The target is a rhodanese-related sulfurtransferase from Actinomycetes.

Target sequence: MTSTDTPDETPGETPAGAPGIDGLLARAREQIDRVTPAQALAEAGDGALIVDTRPVEQRARHGEVDLPGVLVVDRNVLEWRLDPSSGAALPQADAAARVLVLCQQGYSSSLAAQALREIGVRRAGDVVGGFEAWLADGLPVRAWDSSPEAVTGAT

Starting binder sequence: SELERLERRYEELKKVYAVYERAKERYVREAGPGDERVLTRAWILDMLERRMAELRREIEEERRRRQ

Predicted complex (target, then binder):
Amino acid sequence: MTSTDTPDETPGETPAGAPGIDGLLARAREQIDRVTPAQALAEAGDGALIVDTRPVEQRARHGEVDLPGVLVVDRNVLEWRLDPSSGAALPQADAAARVLVLCQQGYSSSLAAQALREIGVRRAGDVVGGFEAWLADGLPVRAWDSSPEAVTGAT
Amino acid sequence: SELERLERRYEELKKVYAVYERAKERYVREAGPGDERVLTRAWILDMLERRMAELRREIEEERRRRQ
């Protein structure tokens, strides 16, 4: 007999047996590769694809990675944009690609990388500490450019 | 300490520099010195040299401060 019941969750408590967000992050991180910002820069030099999922407001406030080939992809559509078999795949989508997901602080990117692996992008990983760590390490950054041409690469 | 932090960052950039040097050499062999991937790596190598020079100066200043 298959159960159709979903347990009710009360505010402020994690249901018994559920991992909570910290548990989910821990499990994602056991299943993906995580790299430091310097390692991500090195891997980009060998063909890795850095994918910035930060919304425009964060990029406007904090800046962007200043490397050629970095893609900006809205987190809400990331899986479709990077799945080569989807109807919305970017030209850069490739199941064999080394994709390094970048978010602001290195939390949501771990879940995104796990999701990419689940759909077949098996070399997906994320950047420890996100853009804030990239910036703190003195790696190349530029001011956000509001020009439509500058943001059309991978919306 | 501040000195240890600066030294770690410098050593990390040295490793990145070596990767970019090797990648550039590989792309020169595969596609020639005018290829866009070669030019990109050359640009990054120039930036790394400047950043590493800045860090080396900061490390020297911090060492003098600790004497």
């Amino acid at each position: 007999m298959t159960s159709t019941d979903t347990p009710d969750e009360t505010p402020g408590e994690t249901p018994a047996g559920a991992p909570g967000i910290d548990g989910l992050l821990a499990r994602a991180r056991e299943q993906i590769d995580r790299v430091t910002p310097a390692q991500a820069l090195a891997e980009a030099g060998d063909g890795a694809l850095i994918v910035d999922t930060r919304p425009v407001e964060q990029r406007a406030r904090h800046g962007e990675v200043d490397l050629p080939g970095v893609l900006v992809v809205d987190r809400n559509v990331l899986e479709w944009r990077l799945d080569p078999s989807s109807g919305a795949a970017l030209p850069q989508a490739d199941a064999a690609a080394r994709v390094l997901v970048l978010c602001q602080q290195g939390y949501s990117s771990s879940l995104a990388a796990q999701a990419l692996r689940e759909i077949g992008v098996r070399r997906a990983g994320d950047v420890v500490g996100g853009f804030e760590a990239w910036l703190a390490d003195g790696l190349p950054v530029r001011a956000w450019d509001s020009s439509p041409e500058a943001v059309t690469g991978a919306t | 300490s501040e000195l240890e932090r600066l030294e770690r960052r410098y050593e990390e950039l040295k490793k990145v520099y070596a990767v970019y040097e090797r990648a550039k050499e590989r792309y020169v062999r595969e596609a020639g010195p005018g290829d866009e991937r070669v030019l990109t790596r050359a640009w990054i190598l120039d930036m790394l040299e400047r950043r590493m020079a800045e860090l080396r100066r900061e490390i020297e200043e911090e060492r003098r401060r600790r004497q």

Nothing here was measured: every structure and every effect on binding comes from a prediction model.

## Step 1: I44L

Changing I44 to leucine in the binder's second helix gives a poorer predicted binder than the starting design, which serves as the reference until something beats it. I44 rests against L67 in a target loop, and with leucine there the model cannot place the binder confidently. The two side chains are equally large and similarly hydrophobic, so the likely issue is shape: isoleucine branches next to the backbone, leucine one carbon farther out. I44 stays.

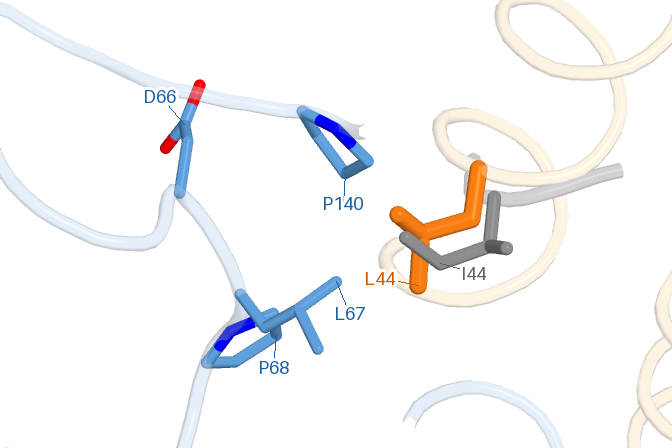
I44L beside target D66, L67, P68 and P140, with the old side chain in gray, the new one in orange and target residues in blue. Only one of the repeated predictions is pictured each time, with dashes for its possible hydrogen bonds; only those that persist from model to model count as bonds in the text.

## Step 2: L48Y

With L48Y, one turn along the same helix, the design is a far poorer predicted binder. The original leucine only grazes target L41, yet the tyrosine variant has no reliable docked structure. A light contact does not guarantee spare room, and a rigid ring with a polar tip may simply not fit here. The change is dropped.

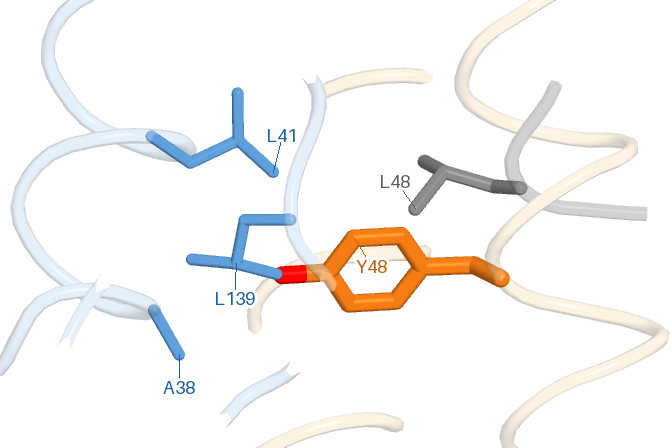
L48Y shown with target A38, L41 and L139.

## Step 3: E12D, A23L, R41K and I44K

This step combines E12D and A23L in the first helix with R41K and I44K in the second, and the result is a far poorer predicted binder. In the reference, binder E12 lies against target A38, and A23 skims target G45 and D46. Binder R41 hydrogen-bonds to the backbone of target A44 and G45, while I44 covers target L67.

The variant cannot be docked with confidence. Putting a charge against L67 looks costly, as does losing arginine's broad hydrogen-bonding group, but neither is tested alone here. The reference stands.

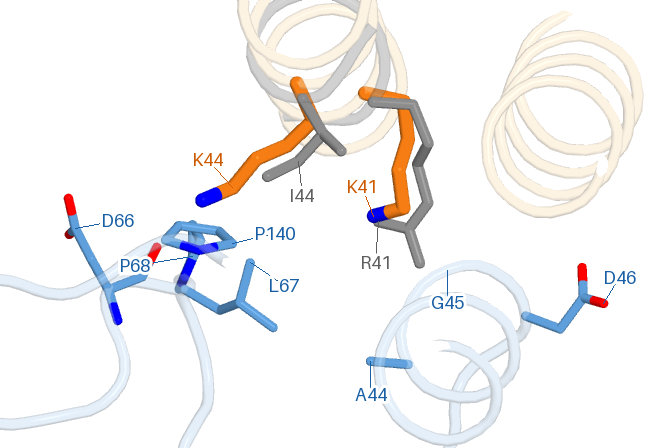
R41K and I44K, with the variant overlaid on the reference pose, near target A44, G45, L67 and P68.

## Step 4: E12M, A23K, R26Y and L48Y

Together, E12M, A23K, R26Y and L48Y make a much poorer predicted binder, and none is kept. R26Y removes the positive charge that pairs the first helix with target D46. E12M alters the side chain touching target A38, and A23K puts a long one near target G45. The model finds no convincing arrangement for the complex. L48Y did comparable damage by itself, so the result says little about its companions.

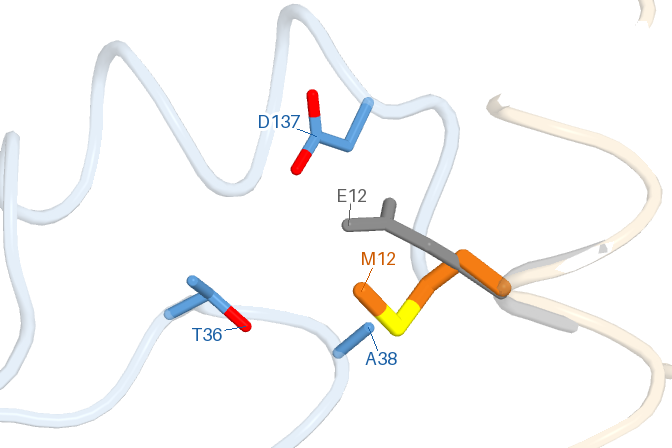
E12M near target T36, A38 and D137, with the variant superimposed on the reference pose.

## Step 5: R9S, E12Y, L48W and R51Q

The design carrying R9S, E12Y, L48W and R51Q is a far poorer predicted binder than the reference. Binder R9 normally lies along target D137 and hydrogen-bonds to the backbone of A136 and D137, a reach that serine lacks. Binder R51, on the second helix, only brushes target D137 and G138.

Positions 12 and 48, which face target A38 and L41, both receive large rings. Crowding at 48 would agree with step 2, but the variant's placement is too uncertain to confirm it. The set is discarded.

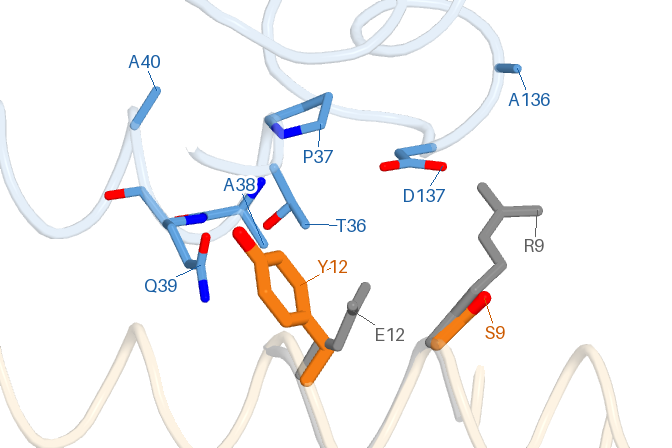
E12Y and R9S, with the variant laid over the reference pose, beside target T36, A38, A136 and D137.

## Step 6: Y20S

Y20S, in the first helix, yields a far poorer predicted binder. The tyrosine does two jobs, pressing its ring against target L41 and G45 while hydrogen-bonding to their backbone. Serine keeps a hydroxyl but is probably too short for either job, and the model no longer settles on a binding position. Because this is a single change, it is good evidence that Y20 anchors the predicted interface. The tyrosine stays.

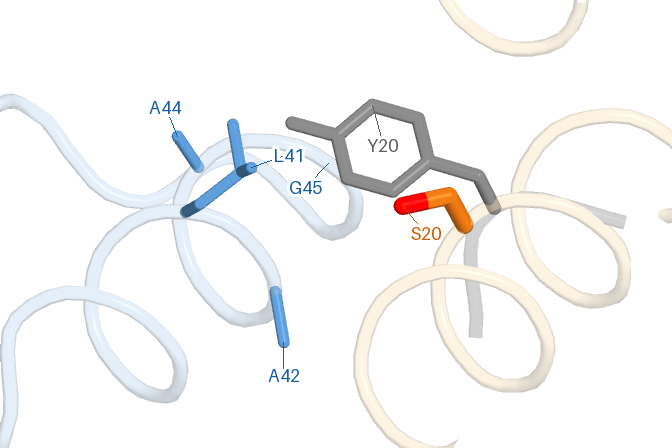
Y20S with target L41, A42, A44 and G45, the variant overlaid on the reference pose.

## Step 7: M47F

M47F, in the second helix, yields a far better predicted binder. Methionine touches target P140, whereas phenylalanine covers both P140 and L139. A flat aromatic face suits a proline ring, and phenylalanine has less flexibility to lose on binding, which may explain the gain.

Elsewhere, binder W43 now reaches target P140 too, and binder R9 forms a salt bridge with target D137. This design becomes the reference.

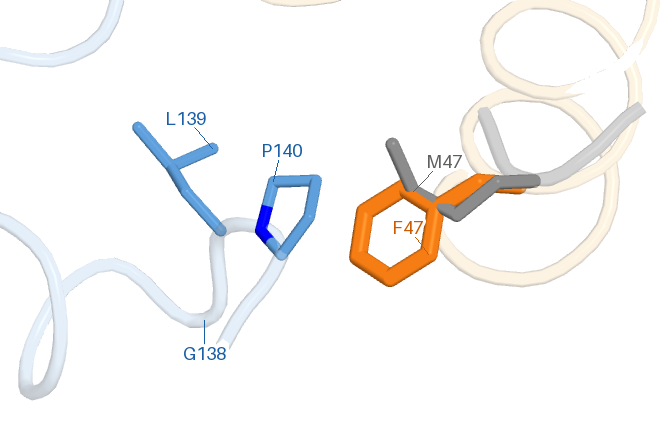
M47F next to target G138, L139 and P140.

## Step 8: T40V

After T40V in the second helix, the design is about as good a predicted binder as the reference. Threonine and valine have nearly the same branched shape, and both sit against target P68. That suggests the contact depends on shape and has little use for the hydroxyl. With nothing gained, T40 is retained.

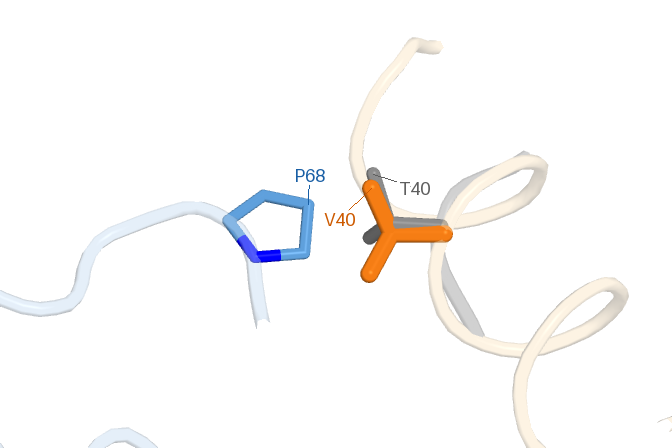
T40V beside target P68.

## Step 9: R9S, Y20F, A23I and I44E

Combining R9S, Y20F, A23I and I44E produces a much poorer predicted binder. R9S gives up the salt bridge to target D137, and Y20F removes the hydroxyl that bonds to the backbone of target L41 and G45. A23I adds bulk near target G45 and D46, while I44E offers a negative charge to the hydrophobic target L67.

No trustworthy complex emerges, and any of these changes could contribute. In particular, this step cannot tell us what the Y20 hydroxyl is worth alone. The reference is unchanged.

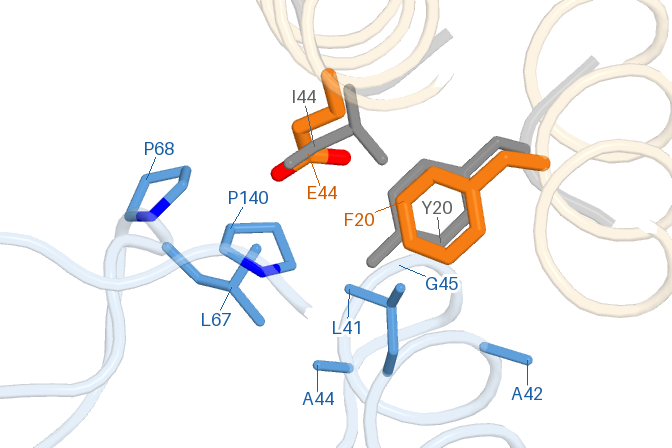
Y20F and I44E among target L41, G45, L67 and P68.

## Step 10: V16A

Trimming the first helix with V16A makes neither a better nor a poorer predicted binder. Valine contacts target A38, L41 and A42, and alanine keeps L41 and A42.

Other contacts shift around it. Binder E12 gains packing and a hydrogen bond with target T36, and binder V19 reaches target G45. Meanwhile binder R26 loses its salt bridge to target D46, and R41 loses its hydrogen bonds to the target backbone at A44 and G45. The gains and losses appear to cancel, and the reference keeps its valine.

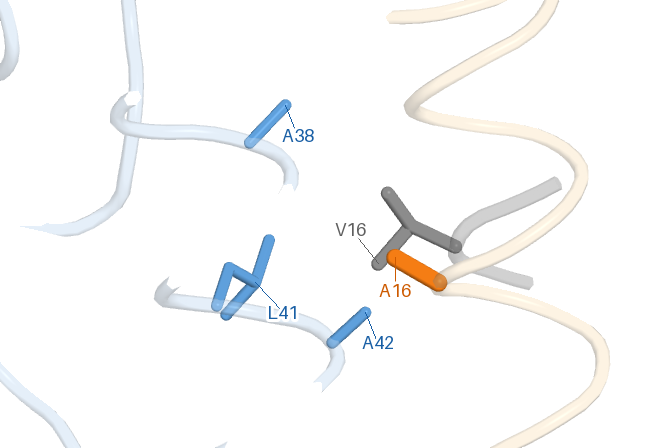
V16A facing target A38, L41 and A42.

## Step 11: K14Q

K14Q leaves the design an essentially equal predicted binder. Neither lysine nor glutamine makes a lasting contact with the target from this spot on the first helix. Both are polar and comfortable in helices, so a neutral result makes sense. The change is not carried forward.

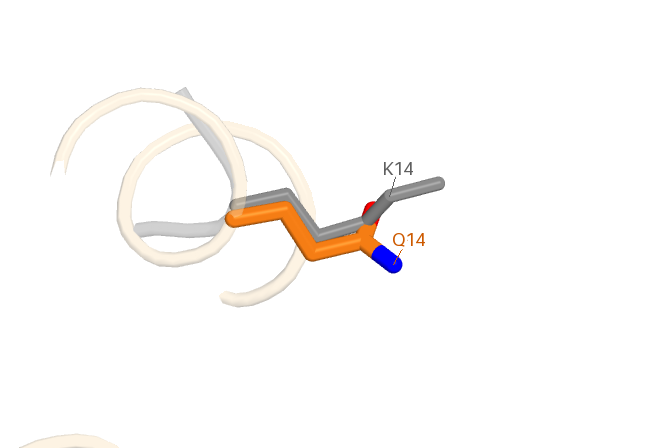
K14Q on the binder, with no target residue near enough to show.

## Step 12: Y20M, T40L, R41D and F47M

Making Y20M, T40L, R41D and F47M at once gives a far poorer predicted binder. F47M undoes the gain at target L139 and P140, and Y20M removes both the ring and the hydroxyl used at target L41 and G45. R41D replaces a hydrogen-bond donor to the target backbone with an acid that may be repelled by target D46. T40L enlarges the side chain facing target P68.

The model cannot position this variant reliably, and the blame cannot be divided among the changes. All are dropped.

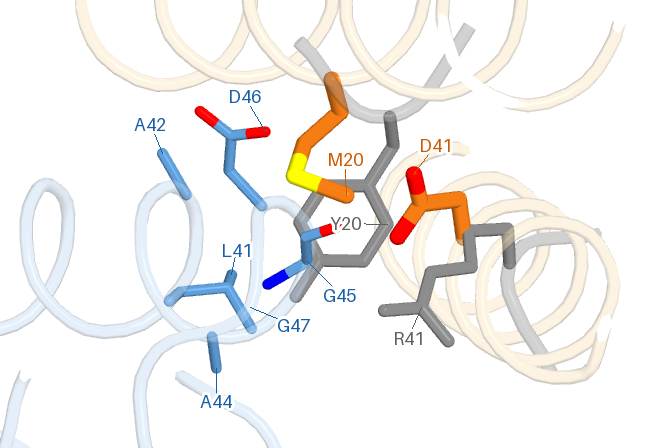
Y20M and R41D near target L41, A44, G45 and D46.

## Step 13: R41T

On its own, R41T makes the design a far poorer predicted binder. Arginine stretches from the second helix to lie against target G45 and hydrogen-bond to the backbone of A44 and G45. Threonine makes no consistent contact at all.

These target residues lie at the end of a helix, where backbone carbonyls tend to be free to accept hydrogen bonds. A long, positively charged donor seems well suited to them, and R41 remains.

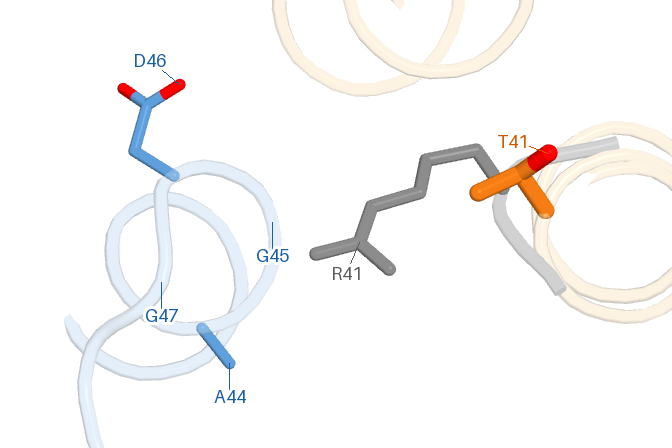
R41T alongside target A44, G45, D46 and G47.

## Step 14: V16A, A23T, D46R and R56E

The binder changes V16A, A23T, D46R and R56E together give a better predicted binder. A16 again touches target L41 and A42. T23 now rests on target D46, which alanine hardly reached. Binder V19 adds contacts with target G45 and D46, and E12 with target T36, although binder R41 loses its packing on G45 and its hydrogen bond to A44.

Binder positions 46 and 56, on the second helix, have no stable target contact before or after, so contacts do not explain any part they play. V16A was neutral alone, which makes T23 a plausible contributor, perhaps helped by the smaller residue at 16, but nothing isolates it. All four changes enter the new reference.

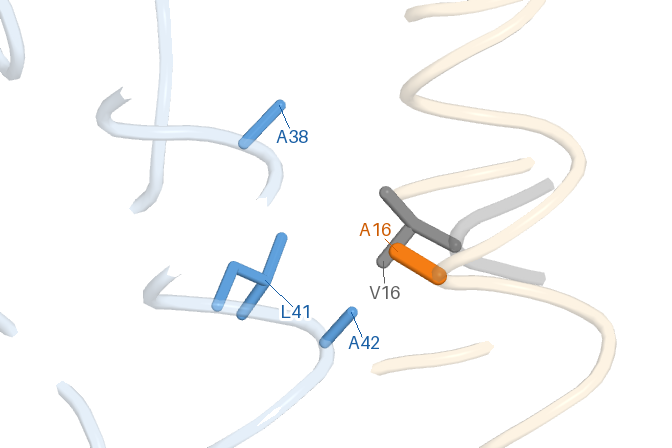
V16A shown against target A38, L41 and A42.

## Step 15: R9L

A better predicted binder results from R9L, in the first helix. Arginine both lies against target D137 and forms a salt bridge with it, while leucine keeps only the packing. The contacts alone do not explain why that helps.

One possibility is that an exposed salt bridge is worth little in competition with water, and that leucine supplies the packing with a less mobile side chain. The reference now carries L9.

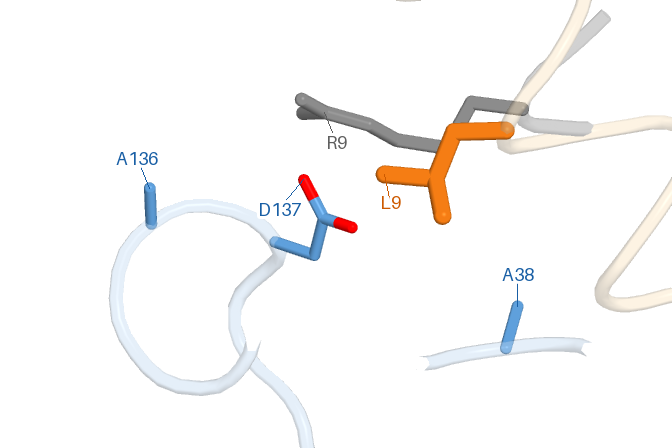
R9L near target A38, A136 and D137.

## Step 16: R5I, L9K, L13F and Y20I

With R5I, L9K, L13F and Y20I, all in the first helix, the design is a much poorer predicted binder. In the reference, R5 forms a salt bridge with target D137. I5 loses touch with the target, and K9 takes over that pairing. F13 keeps leucine's contact with target A38 and adds L139. I20 touches target L41 and A42, but lacks tyrosine's backbone hydrogen bonds and its contact with G45.

Binder T23 gains a hydrogen bond to target D46, and L48 settles against target L41. However, binder E12, A16 and V19 lose their contacts with target A38, L41 and G45, respectively. Losing Y20 is the leading suspect given step 6, though the other changes may share the blame. The reference holds.

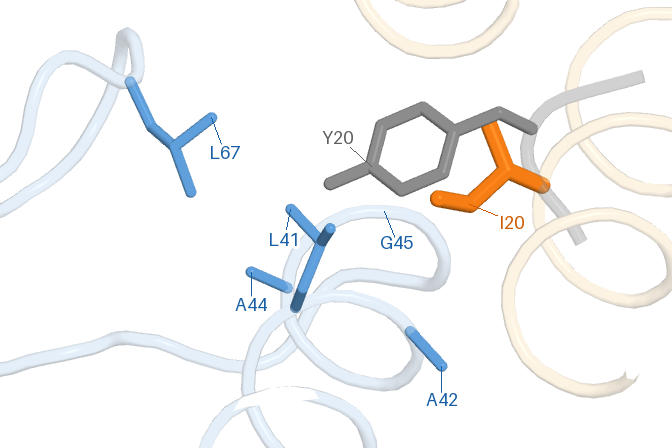
Y20I with target L41, A42, G45 and L67.

## Step 17: A16Y

A16Y turns the reference into a far poorer predicted binder. Alanine sits close against target L41 and A42. Tyrosine instead contacts target P68, and the whole binder docks differently. Since valine and alanine both work here, the likely explanation is that this space takes a small side chain but cannot hold a ring. The change is rejected.

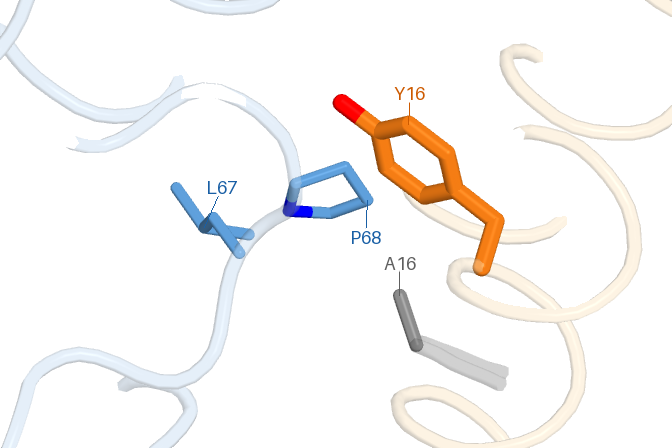
A16Y near target L67 and P68, with the reference binder overlaid on the variant's pose.

## The resulting design

The best design is the reference from step 15, carrying R9L, V16A, A23T, D46R, M47F and R56E. It is a far better predicted binder than the starting design, and its interface is modelled with confidence.

Final binder sequence: SELERLERLYEELKKAYAVYERTKERYVREAGPGDERVLTRAWILRFLERRMAELEREIEEERRRRQ

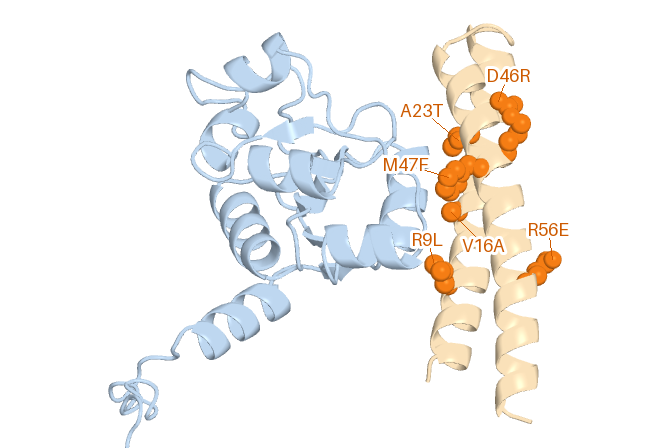
The final complex, with the target in pale blue, the binder in pale orange and side chains that differ from the start as orange spheres.

## What this target wants

Along the target helix from A38 to D46, the predictions favor close packing and hydrogen bonds to the backbone. That means tyrosine at binder position 20 and arginine at 41, since shortening either is very costly, and a small residue such as alanine or valine at 16. In the best design, binder E12 and L13 cover target A38, while V19, T23 and R26 gather around target D46.

On the target's loops, the predictions favor hydrophobic side chains of a particular shape. Phenylalanine at binder position 47, against target L139 and P140, gives the largest gain, and binder W43 shares that proline. Isoleucine at 44 suits target L67 better than leucine does, and either threonine or valine at 40 serves target P68. Near target D137, leucine is preferred to arginine at binder position 9, with R5 supplying the salt bridge in the final model.

The changes to avoid are large rings at binder positions 16 and 48 and the loss of Y20 or R41. A charge at 44 also looks unfavorable in the predictions, although it appears only alongside other changes.